The binder covers a mixed surface on epoxyqueuosine reductase QueH: a helix with exposed hydrophobic side chains flanked by lysines, and neighbouring loops rich in polar and charged groups. It is a 64-residue minibinder that meets this surface with two helices and their connecting loop.

Target sequence: MKRILLNVCCAPDATHSINVLHENGFYIVTFFYNPNIHPQEEYEARFNDMIKLAKKMQIENIADIPYDIEEWKKRCDLWAKEKEGGKRCIECFKLRLEKSAQKAKELGIDTFATTLTISPHKNADLINKLGKEIAETYGIKYYESNFKKKDGFKKSIELSKKYNLYRQNYCGCIYSKKNVL

Starting binder: QSEEEYYYEELAEDFYEYLEALFEVDMPPNERDRRFMEMFKGIMPKAYERMKKLVEEFERRRRQ

This is the structural model for those sequences.
């Protein structure tokens, strides 16, 4: 059974992604690294939601990097005024995917993927491009995916309801919540 | 410029499919979904109007 590290942005987006990866014969290790989330109470809600999902789906979840918004700010504050999906979000995705690739290498896992591509608020082609570039840099494989097909959204929503997961009201970053001008 | 425009067009089509999925399971768009939809008003006005009509129809049916 081949191992894969799955970067997890939130529990709802992980539900269908995990099922697809299981169907493709992977042993999945989820990696929760989301330094973008603010305030800390929201971070804890999403962190605990992922722990709940991991128990229900019987998967190994790793969240061993301490919450540190300052590293995120270092990458992203320059782009505070950007619209959602713009340069700020690209740097946010890069940071999270880079850490995922690093973690996969540390664990001896030669392939990583991300739940970011199932989000209806994010561009899967852009994220897959970033994932492939980062994988090349780190000398590992990126599992290219687009989980967004109409059935994929419905399956994700149904599983989120089944597991009573936390439905998020913003992407998590301070600038998306404050409606940065 | 065309690459950025391409990404926004793909995003608008995916989001419309997501709105359809919400309707199929009788789940209203939340605040994040509504703010995200508003982003398209200036960038993709035709796509925005399609989304707006879909959400208005969903809300009308839920009031009945």
């Amino acid at each position: 059974m081949k191992r894969i590290l799955l970067n997890v942005c939130c529990a709802p987006d992980a539900t269908h992604s995990i099922n697809v990866l299981h169907e493709n014969g992977f042993y999945i290790v989820t990696f929760f690294y989301n330094p973008n989330i603010h305030p800390q109470e929201e971070y804890e809600a999403r962190f605990n939601d992922m722990i709940k999902l991991a128990k229900k789906m019987q998967i190994e979840n790793i969240a061993d990097i301490p919450y540190d918004i300052e590293e995120w700010k270092k990458r992203c504050d320059l782009w505070a005024k950007e619209k959602e999906g713009g340069k700020r979000c690209i740097e946010c995705f890069k940071l999270r995917l880079e850490k995922s690739a690093q973690k996969a290498k540390e664990l001896g896992i030669d392939t990583f993927a991300t739940t970011l591509t199932i989000s209806p608020h994010k561009n899967a082609d852009l994220i897959n491009k970033l994932g492939k570039e980062i994988a090349e840099t780190y000398g590992i494989k990126y599992y290219e995916s687009n989980f967004k097909k109409k059935d994929g959204f419905k399956k994700s929503i149904e599983l989120s309801k089944k597991y009573n997961l936390y439905r998020q009201n913003y992407c998590g970053c301070i600038y998306s919540k404050k409606n940065v001008l | 410029q065309s690459e950025e425009e391409y990404y926004y067009e793909e995003l608008a089509e995916d989001f419309y499919e997501y709105l359809e999925a919400l309707f199929e399971v009788d789940m209203p768009p939340n605040e994040r979904d509504r703010r995200f939809m508003e982003m398209f008003k200036g960038i993709m006005p035709k796509a925005y109007e399609r989304m707006k009509k879909l959400v208005e129809e969903f809300e009308r049916r839920r009031r009945q």

All structures and binding effects here come from computation, not experiment. Each round edits the parent sequence, meaning the best design so far. Residues numbered above 64 below belong to the target, and the rest to the binder.

## Round 1

Q: What happens with asparagine in place of Tyr7 and valine in place of Phe36?

A: Binding is predicted to weaken greatly, so both edits are dropped. Tyr7 lies against target Asn123 and Leu126, whereas asparagine only grazes Asn123. Valine still meets target His121. Lost aromatic surface at either position may be responsible.

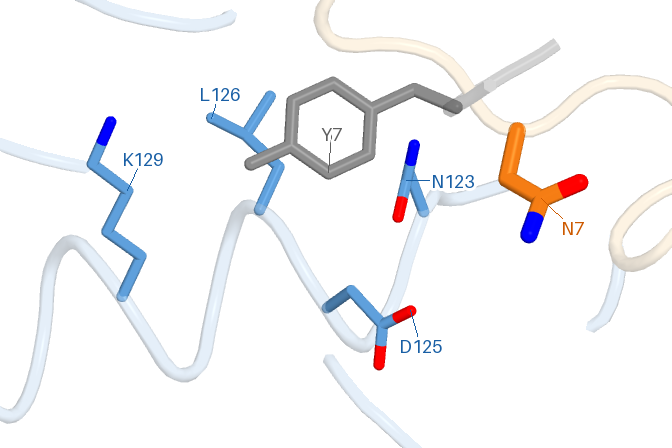
Asparagine (orange) in place of Tyr7 (gray), near target Asn123 and Leu126 (blue). These views use one predicted model apiece and draw its polar contacts as dashes; only those that persist from model to model count as bonds in the text.

## Round 2

Q: How does the binder fare with arginine in place of Tyr6 and histidine in place of Arg32?

A: The pair is expected to help and enters the parent sequence. Position 6 makes no lasting target contact either way. His32 trades a salt bridge with target Glu84 for a hydrogen bond and stays against His121, Asn169, Tyr170 and Cys171. Removing a positive charge near target Lys122 plausibly contributes.

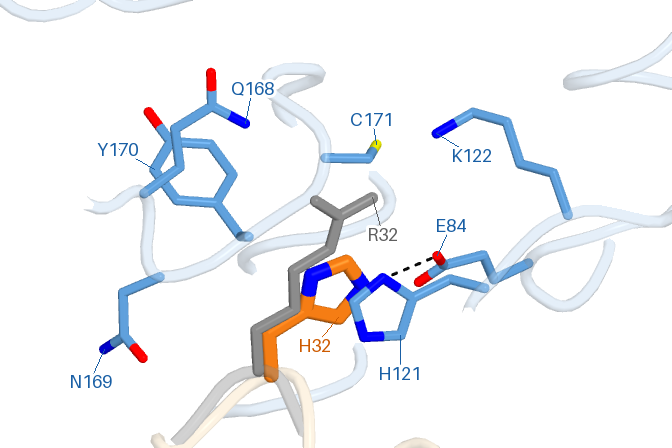
Histidine in place of Arg32, among target Glu84, His121, Lys122 and Tyr170.

## Round 3

Q: What follows from leucine in place of Val25 and phenylalanine in place of Arg35?

A: These edits are predicted to strengthen binding, and both are kept. Leu25 adds target Lys154 to its contacts with Ile157 and Glu158. Phe35 gives up a hydrogen bond to the target's Asn169 backbone but rests against Glu84, Asn179 and Val180. Broader packing at either site could explain the gain.

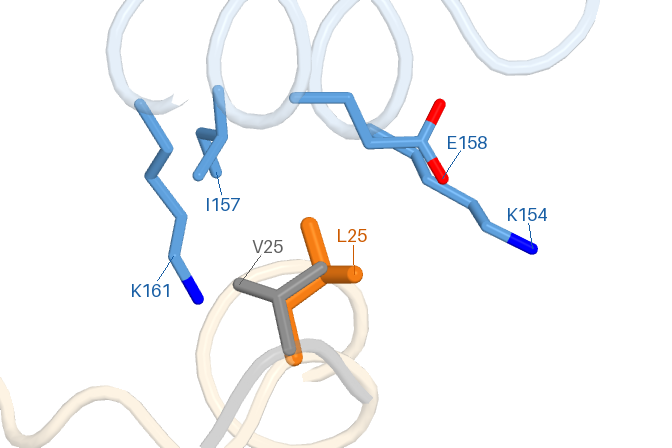
Leucine in place of Val25, beside target Lys154, Ile157 and Glu158.

## Round 4

Q: What about isoleucine in place of Tyr7 and methionine in place of Phe15?

A: Predicted binding is about the same, and the parent sequence stays. Ile7 keeps target Asn123 but loses Leu126 and a backbone hydrogen bond, while Met15 only brushes Pro120. Neither aromatic ring appears essential when a hydrophobic side chain replaces it.

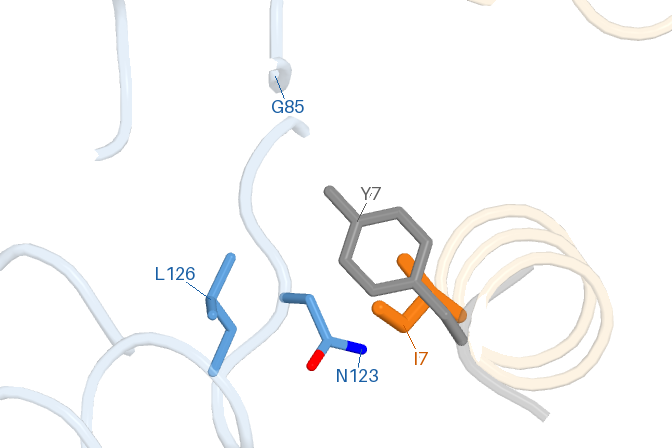
Isoleucine in place of Tyr7, near target Asn123 and Leu126.

## Round 5

Q: What is the effect of methionine in place of Phe15 with valine in place of Met27?

A: Little change is expected, and neither edit is kept. Met15 again makes only glancing contact. Val27 retains target Lys161 but no longer reaches Ile157 or Arg167, suggesting that this loop position can spare some packing.

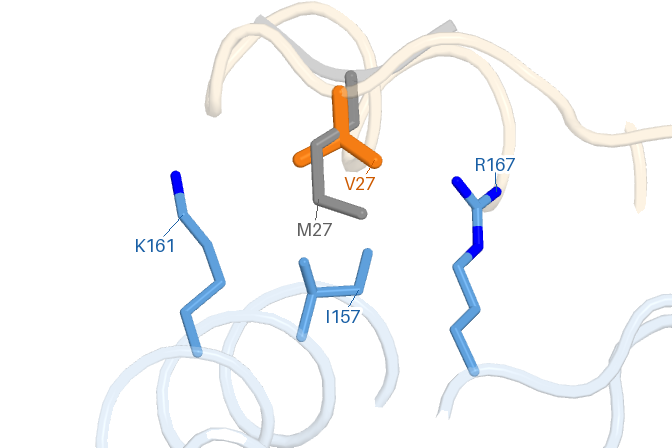
Valine in place of Met27, near target Ile157, Lys161 and Arg167.

## Round 6

Q: How do isoleucine in place of Met27 and aspartate in place of Glu31 compare with the parent sequence?

A: They are expected neither to help nor to hurt, and are set aside. Asp31 gains hydrogen bonds to target Asn169, while Ile27 touches only Lys161 and binder Leu25 loses its backbone bond to that lysine. The changes may cancel, or each may matter little.

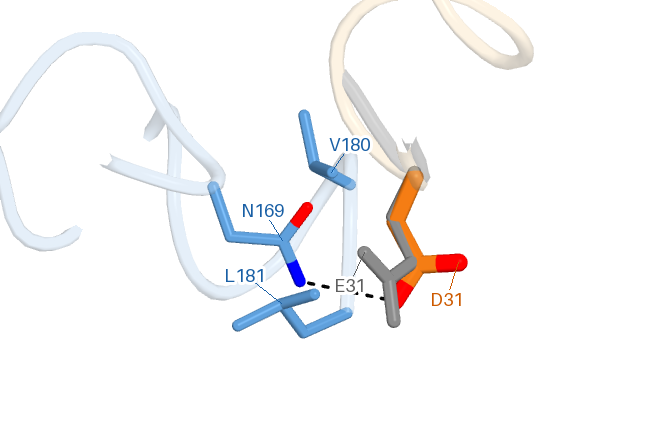
Aspartate in place of Glu31, beside target Asn169 and Leu181.

## Round 7

Q: What comes of tyrosine in place of His32 and isoleucine in place of Met37?

A: The prediction is essentially level, so the parent sequence stands. Tyr32 preserves the hydrogen bond to target Glu84 and most of the surrounding packing, so either polar ring seems to fit. Position 37 has no consistent target contact before or after.

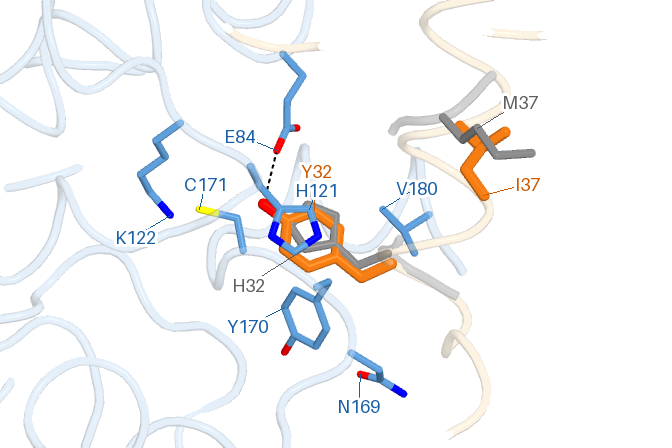
Tyrosine in place of His32 and isoleucine in place of Met37, with target Glu84, His121 and Tyr170.

## Round 8

Q: What do phenylalanine in place of Leu22 and aspartate in place of Glu31 do?

A: Together they are expected to hurt, and are discarded. Asp31 again bonds to target Asn169 and Phe22 reaches Arg167, but binder Phe15 loses target Pro120, Tyr18 loses Ile157, and Asp14 loses Phe153. Since Asp31 is tolerated in round 6, the likelier cause is the bulkier Phe22 unsettling the first helix.

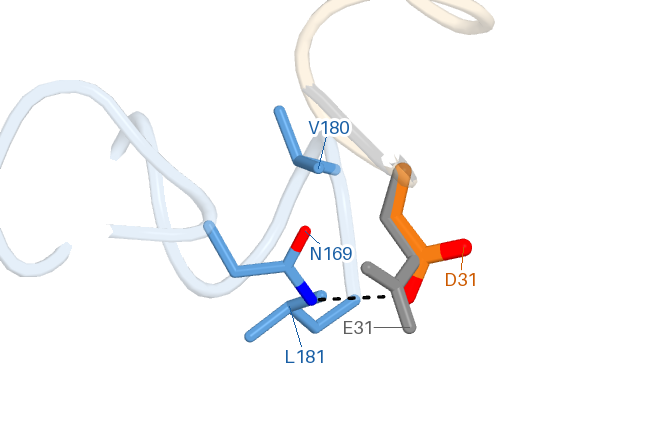
Aspartate in place of Glu31, near target Asn169, Val180 and Leu181.

## Round 9

Q: How does binding respond to tryptophan in place of Met27 and tyrosine in place of Asn30?

A: It is predicted to weaken, so the parent sequence remains. Trp27 adds target Ser160, but Tyr30 forfeits a hydrogen bond to the Gln168 backbone, and binder Tyr18 and Leu22 both lose target Ile157. Large rings in the loop may displace their neighbours.

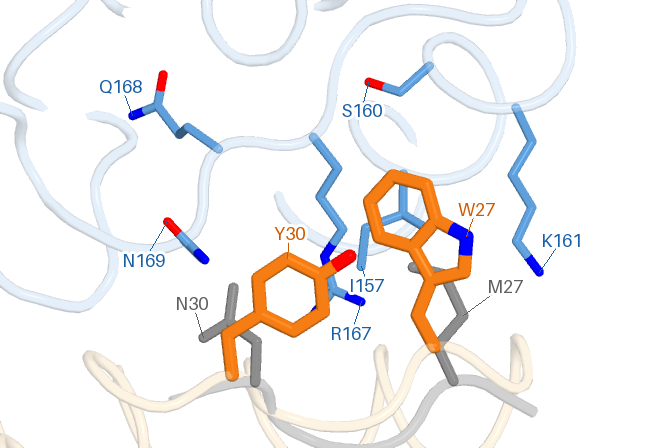
Tryptophan in place of Met27 and tyrosine in place of Asn30, near target Ile157, Arg167 and Gln168.

## Round 10

Q: What results from glutamate in place of Asp14 and leucine in place of Phe36?

A: This pair is expected to hurt badly and is dropped. Glu14 keeps the salt bridge to target Lys148 but loses Phe153. Leu36 still touches target His121, yet binder His32 loses its packing against His121 and Glu84. Phe36 may help seat His32, though the pairing leaves that uncertain.

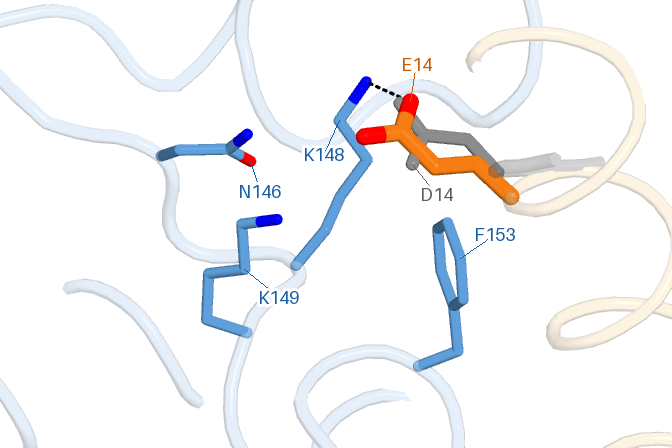
Glutamate in place of Asp14, beside target Lys148 and Phe153.

## Round 11

Q: What happens with leucine in place of Phe15 and aspartate in place of Phe35?

A: Weaker binding is predicted, and neither edit survives. Leu15 only skims target Pro120 and His121. Asp35 abandons Glu84, Asn179 and Val180 for a faint contact with Lys178. A short acid is plausibly a poor neighbour for acidic Glu84 and nonpolar Val180.

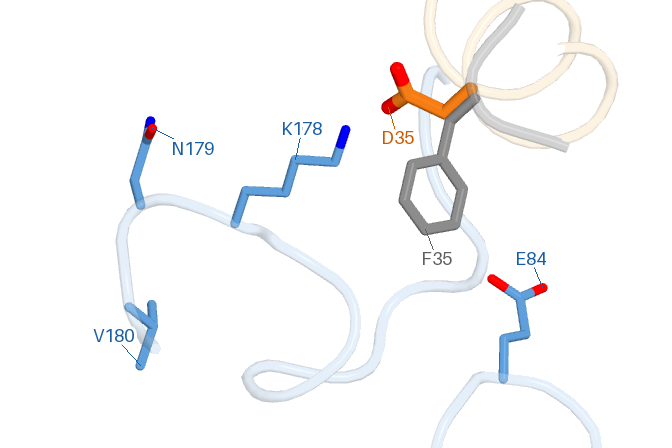
Aspartate in place of Phe35, near target Glu84, Lys178 and Val180.

## Round 12

Q: What about lysine in place of Leu25 and leucine in place of Met27?

A: No appreciable change is predicted, and the parent sequence is retained. Lys25 still lies along target Lys154 and Ile157, presumably using its hydrocarbon stem, and adds a salt bridge to Glu158. Leu27 makes looser contacts than methionine, which could offset any gain.

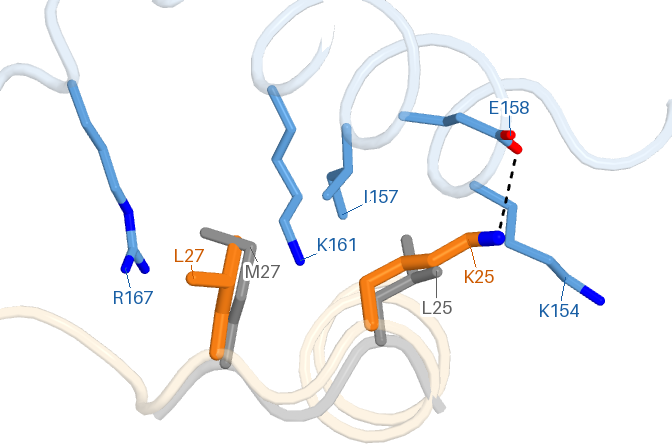
Lysine in place of Leu25 and leucine in place of Met27, near target Ile157, Glu158 and Lys161.

## Round 13

Q: How does the binder fare with tyrosine in place of Leu11 and tryptophan in place of Phe36?

A: The edits are predicted to weaken binding and are left behind. Tyr11 hydrogen-bonds to the target backbone at His121 and Lys122 but leaves Asn123. Trp36 bonds to target Glu84, while binder His32 loses its packing there. The new bonds may not repay the disturbed fit.

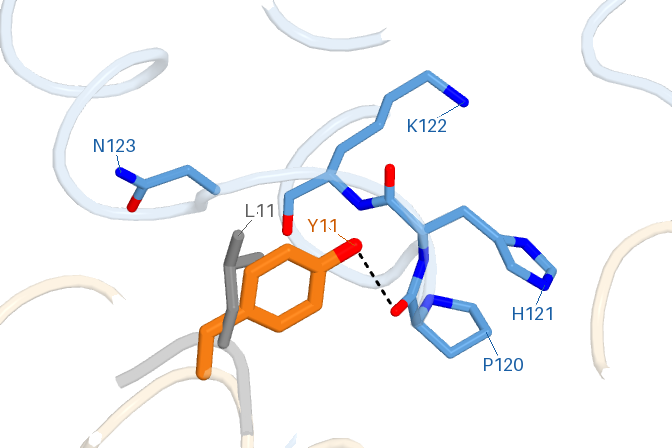
Tyrosine in place of Leu11, beside target His121, Lys122 and Asn123.

## Round 14

Q: What follows from lysine in place of Glu10 and tryptophan in place of Ala21?

A: Binding is expected to hold steady, and neither edit is adopted. Position 10 swaps one like-charge neighbour, target Asp125, for another, Lys149. Trp21 adds target Asp151, but binder Glu24 loses its salt bridge to Lys154, perhaps an even trade.

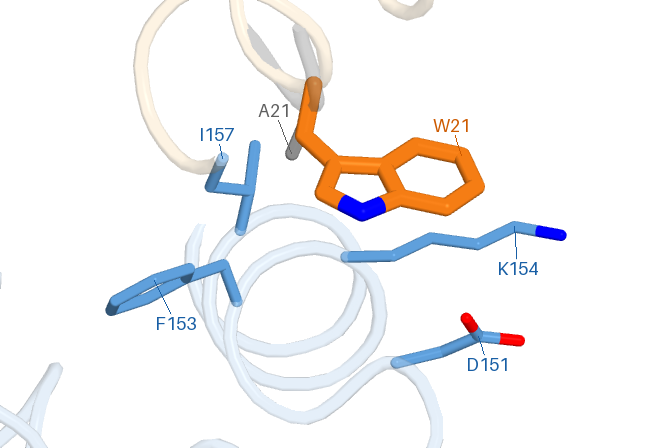
Tryptophan in place of Ala21, near target Asp151, Phe153 and Lys154.

## Round 15

Q: What is the effect of phenylalanine in place of Tyr18 and valine in place of Ala21?

A: The combination is expected to hurt and is not kept. Val21 retains alanine's partners, but binder positions 18 and 22 lose target Ile157, and Leu25 loses its backbone bond to Lys161. Either the missing hydroxyl or valine's branching, which suits helices poorly, could shift the packing.

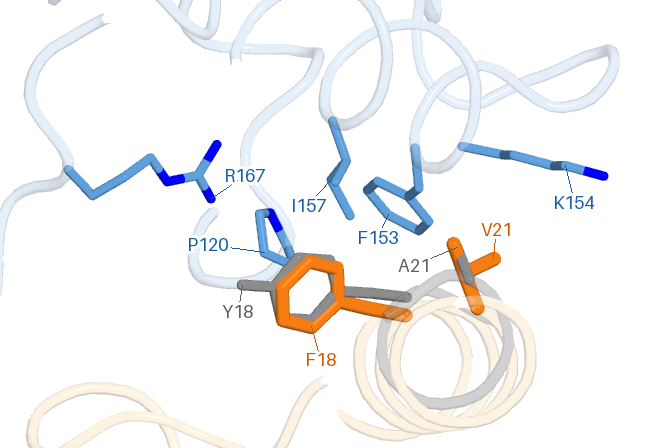
Phenylalanine in place of Tyr18 and valine in place of Ala21, near target Pro120, Phe153 and Ile157.

## Round 16

Q: What comes of glutamate in place of Asp14 and aspartate in place of Glu24?

A: Binding is predicted to weaken, so the parent sequence stays. Glu14 again keeps target Lys148 and loses Phe153, while the shorter Asp24 loses the salt bridge to Lys154. Both charges are preserved, which points to side-chain length.

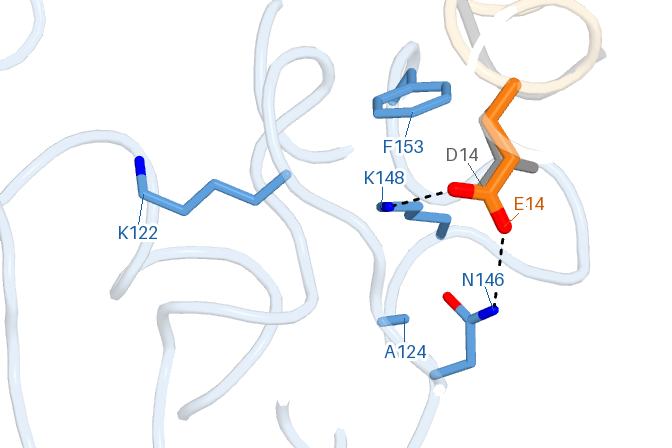
Glutamate in place of Asp14, with target Asn146, Lys148 and Phe153.

## What the predictions favor

The best design overall comes from round 3 and carries Arg6, Leu25, His32 and Phe35. It is predicted to bind more strongly than the start, with a confidently modelled interface.

Final binder: QSEEERYYEELAEDFYEYLEALFELDMPPNEHDRFFMEMFKGIMPKAYERMKKLVEEFERRRRQ

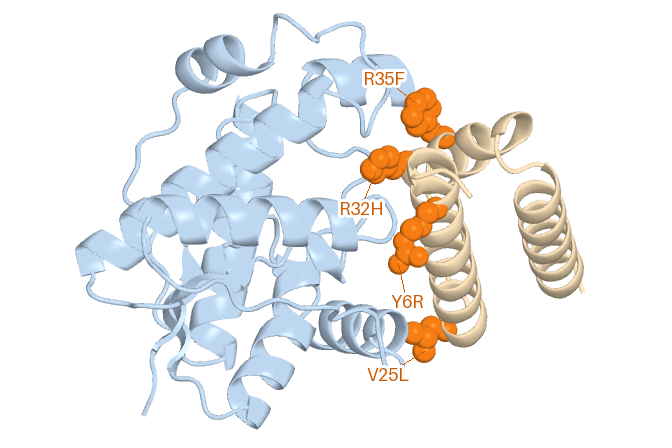
The final complex, with the target pale blue, the binder pale orange and side chains that differ from the start as orange spheres.

Because every round pairs two edits, preferences at single positions are inferences. Along the binder's first helix, the predictions favor hydrophobic packing from Tyr18, Leu22 and Leu25 around target Ile157, with Leu11 against Lys122 and Asn123. Acids of suitable length, Asp14 and Glu24, pair with target Lys148 and Lys154.

In the loop, they favor Asn30 bonding to the target backbone. On the second helix, they favor a polar ring at 32 beside target Glu84, phenylalanine at 35 against Val180, and phenylalanine at 36 against His121. Binder Asp33, never edited, links target His121 and Arg167.

Binder positions 7, 15 and 27 appear to tolerate some medium-sized hydrophobic alternatives. The predictions argue against resizing Phe36, lengthening Asp14, placing an acid at 35 or a small polar residue at 7, and adding large rings at 22, 27 or 30, where new contacts come with losses elsewhere.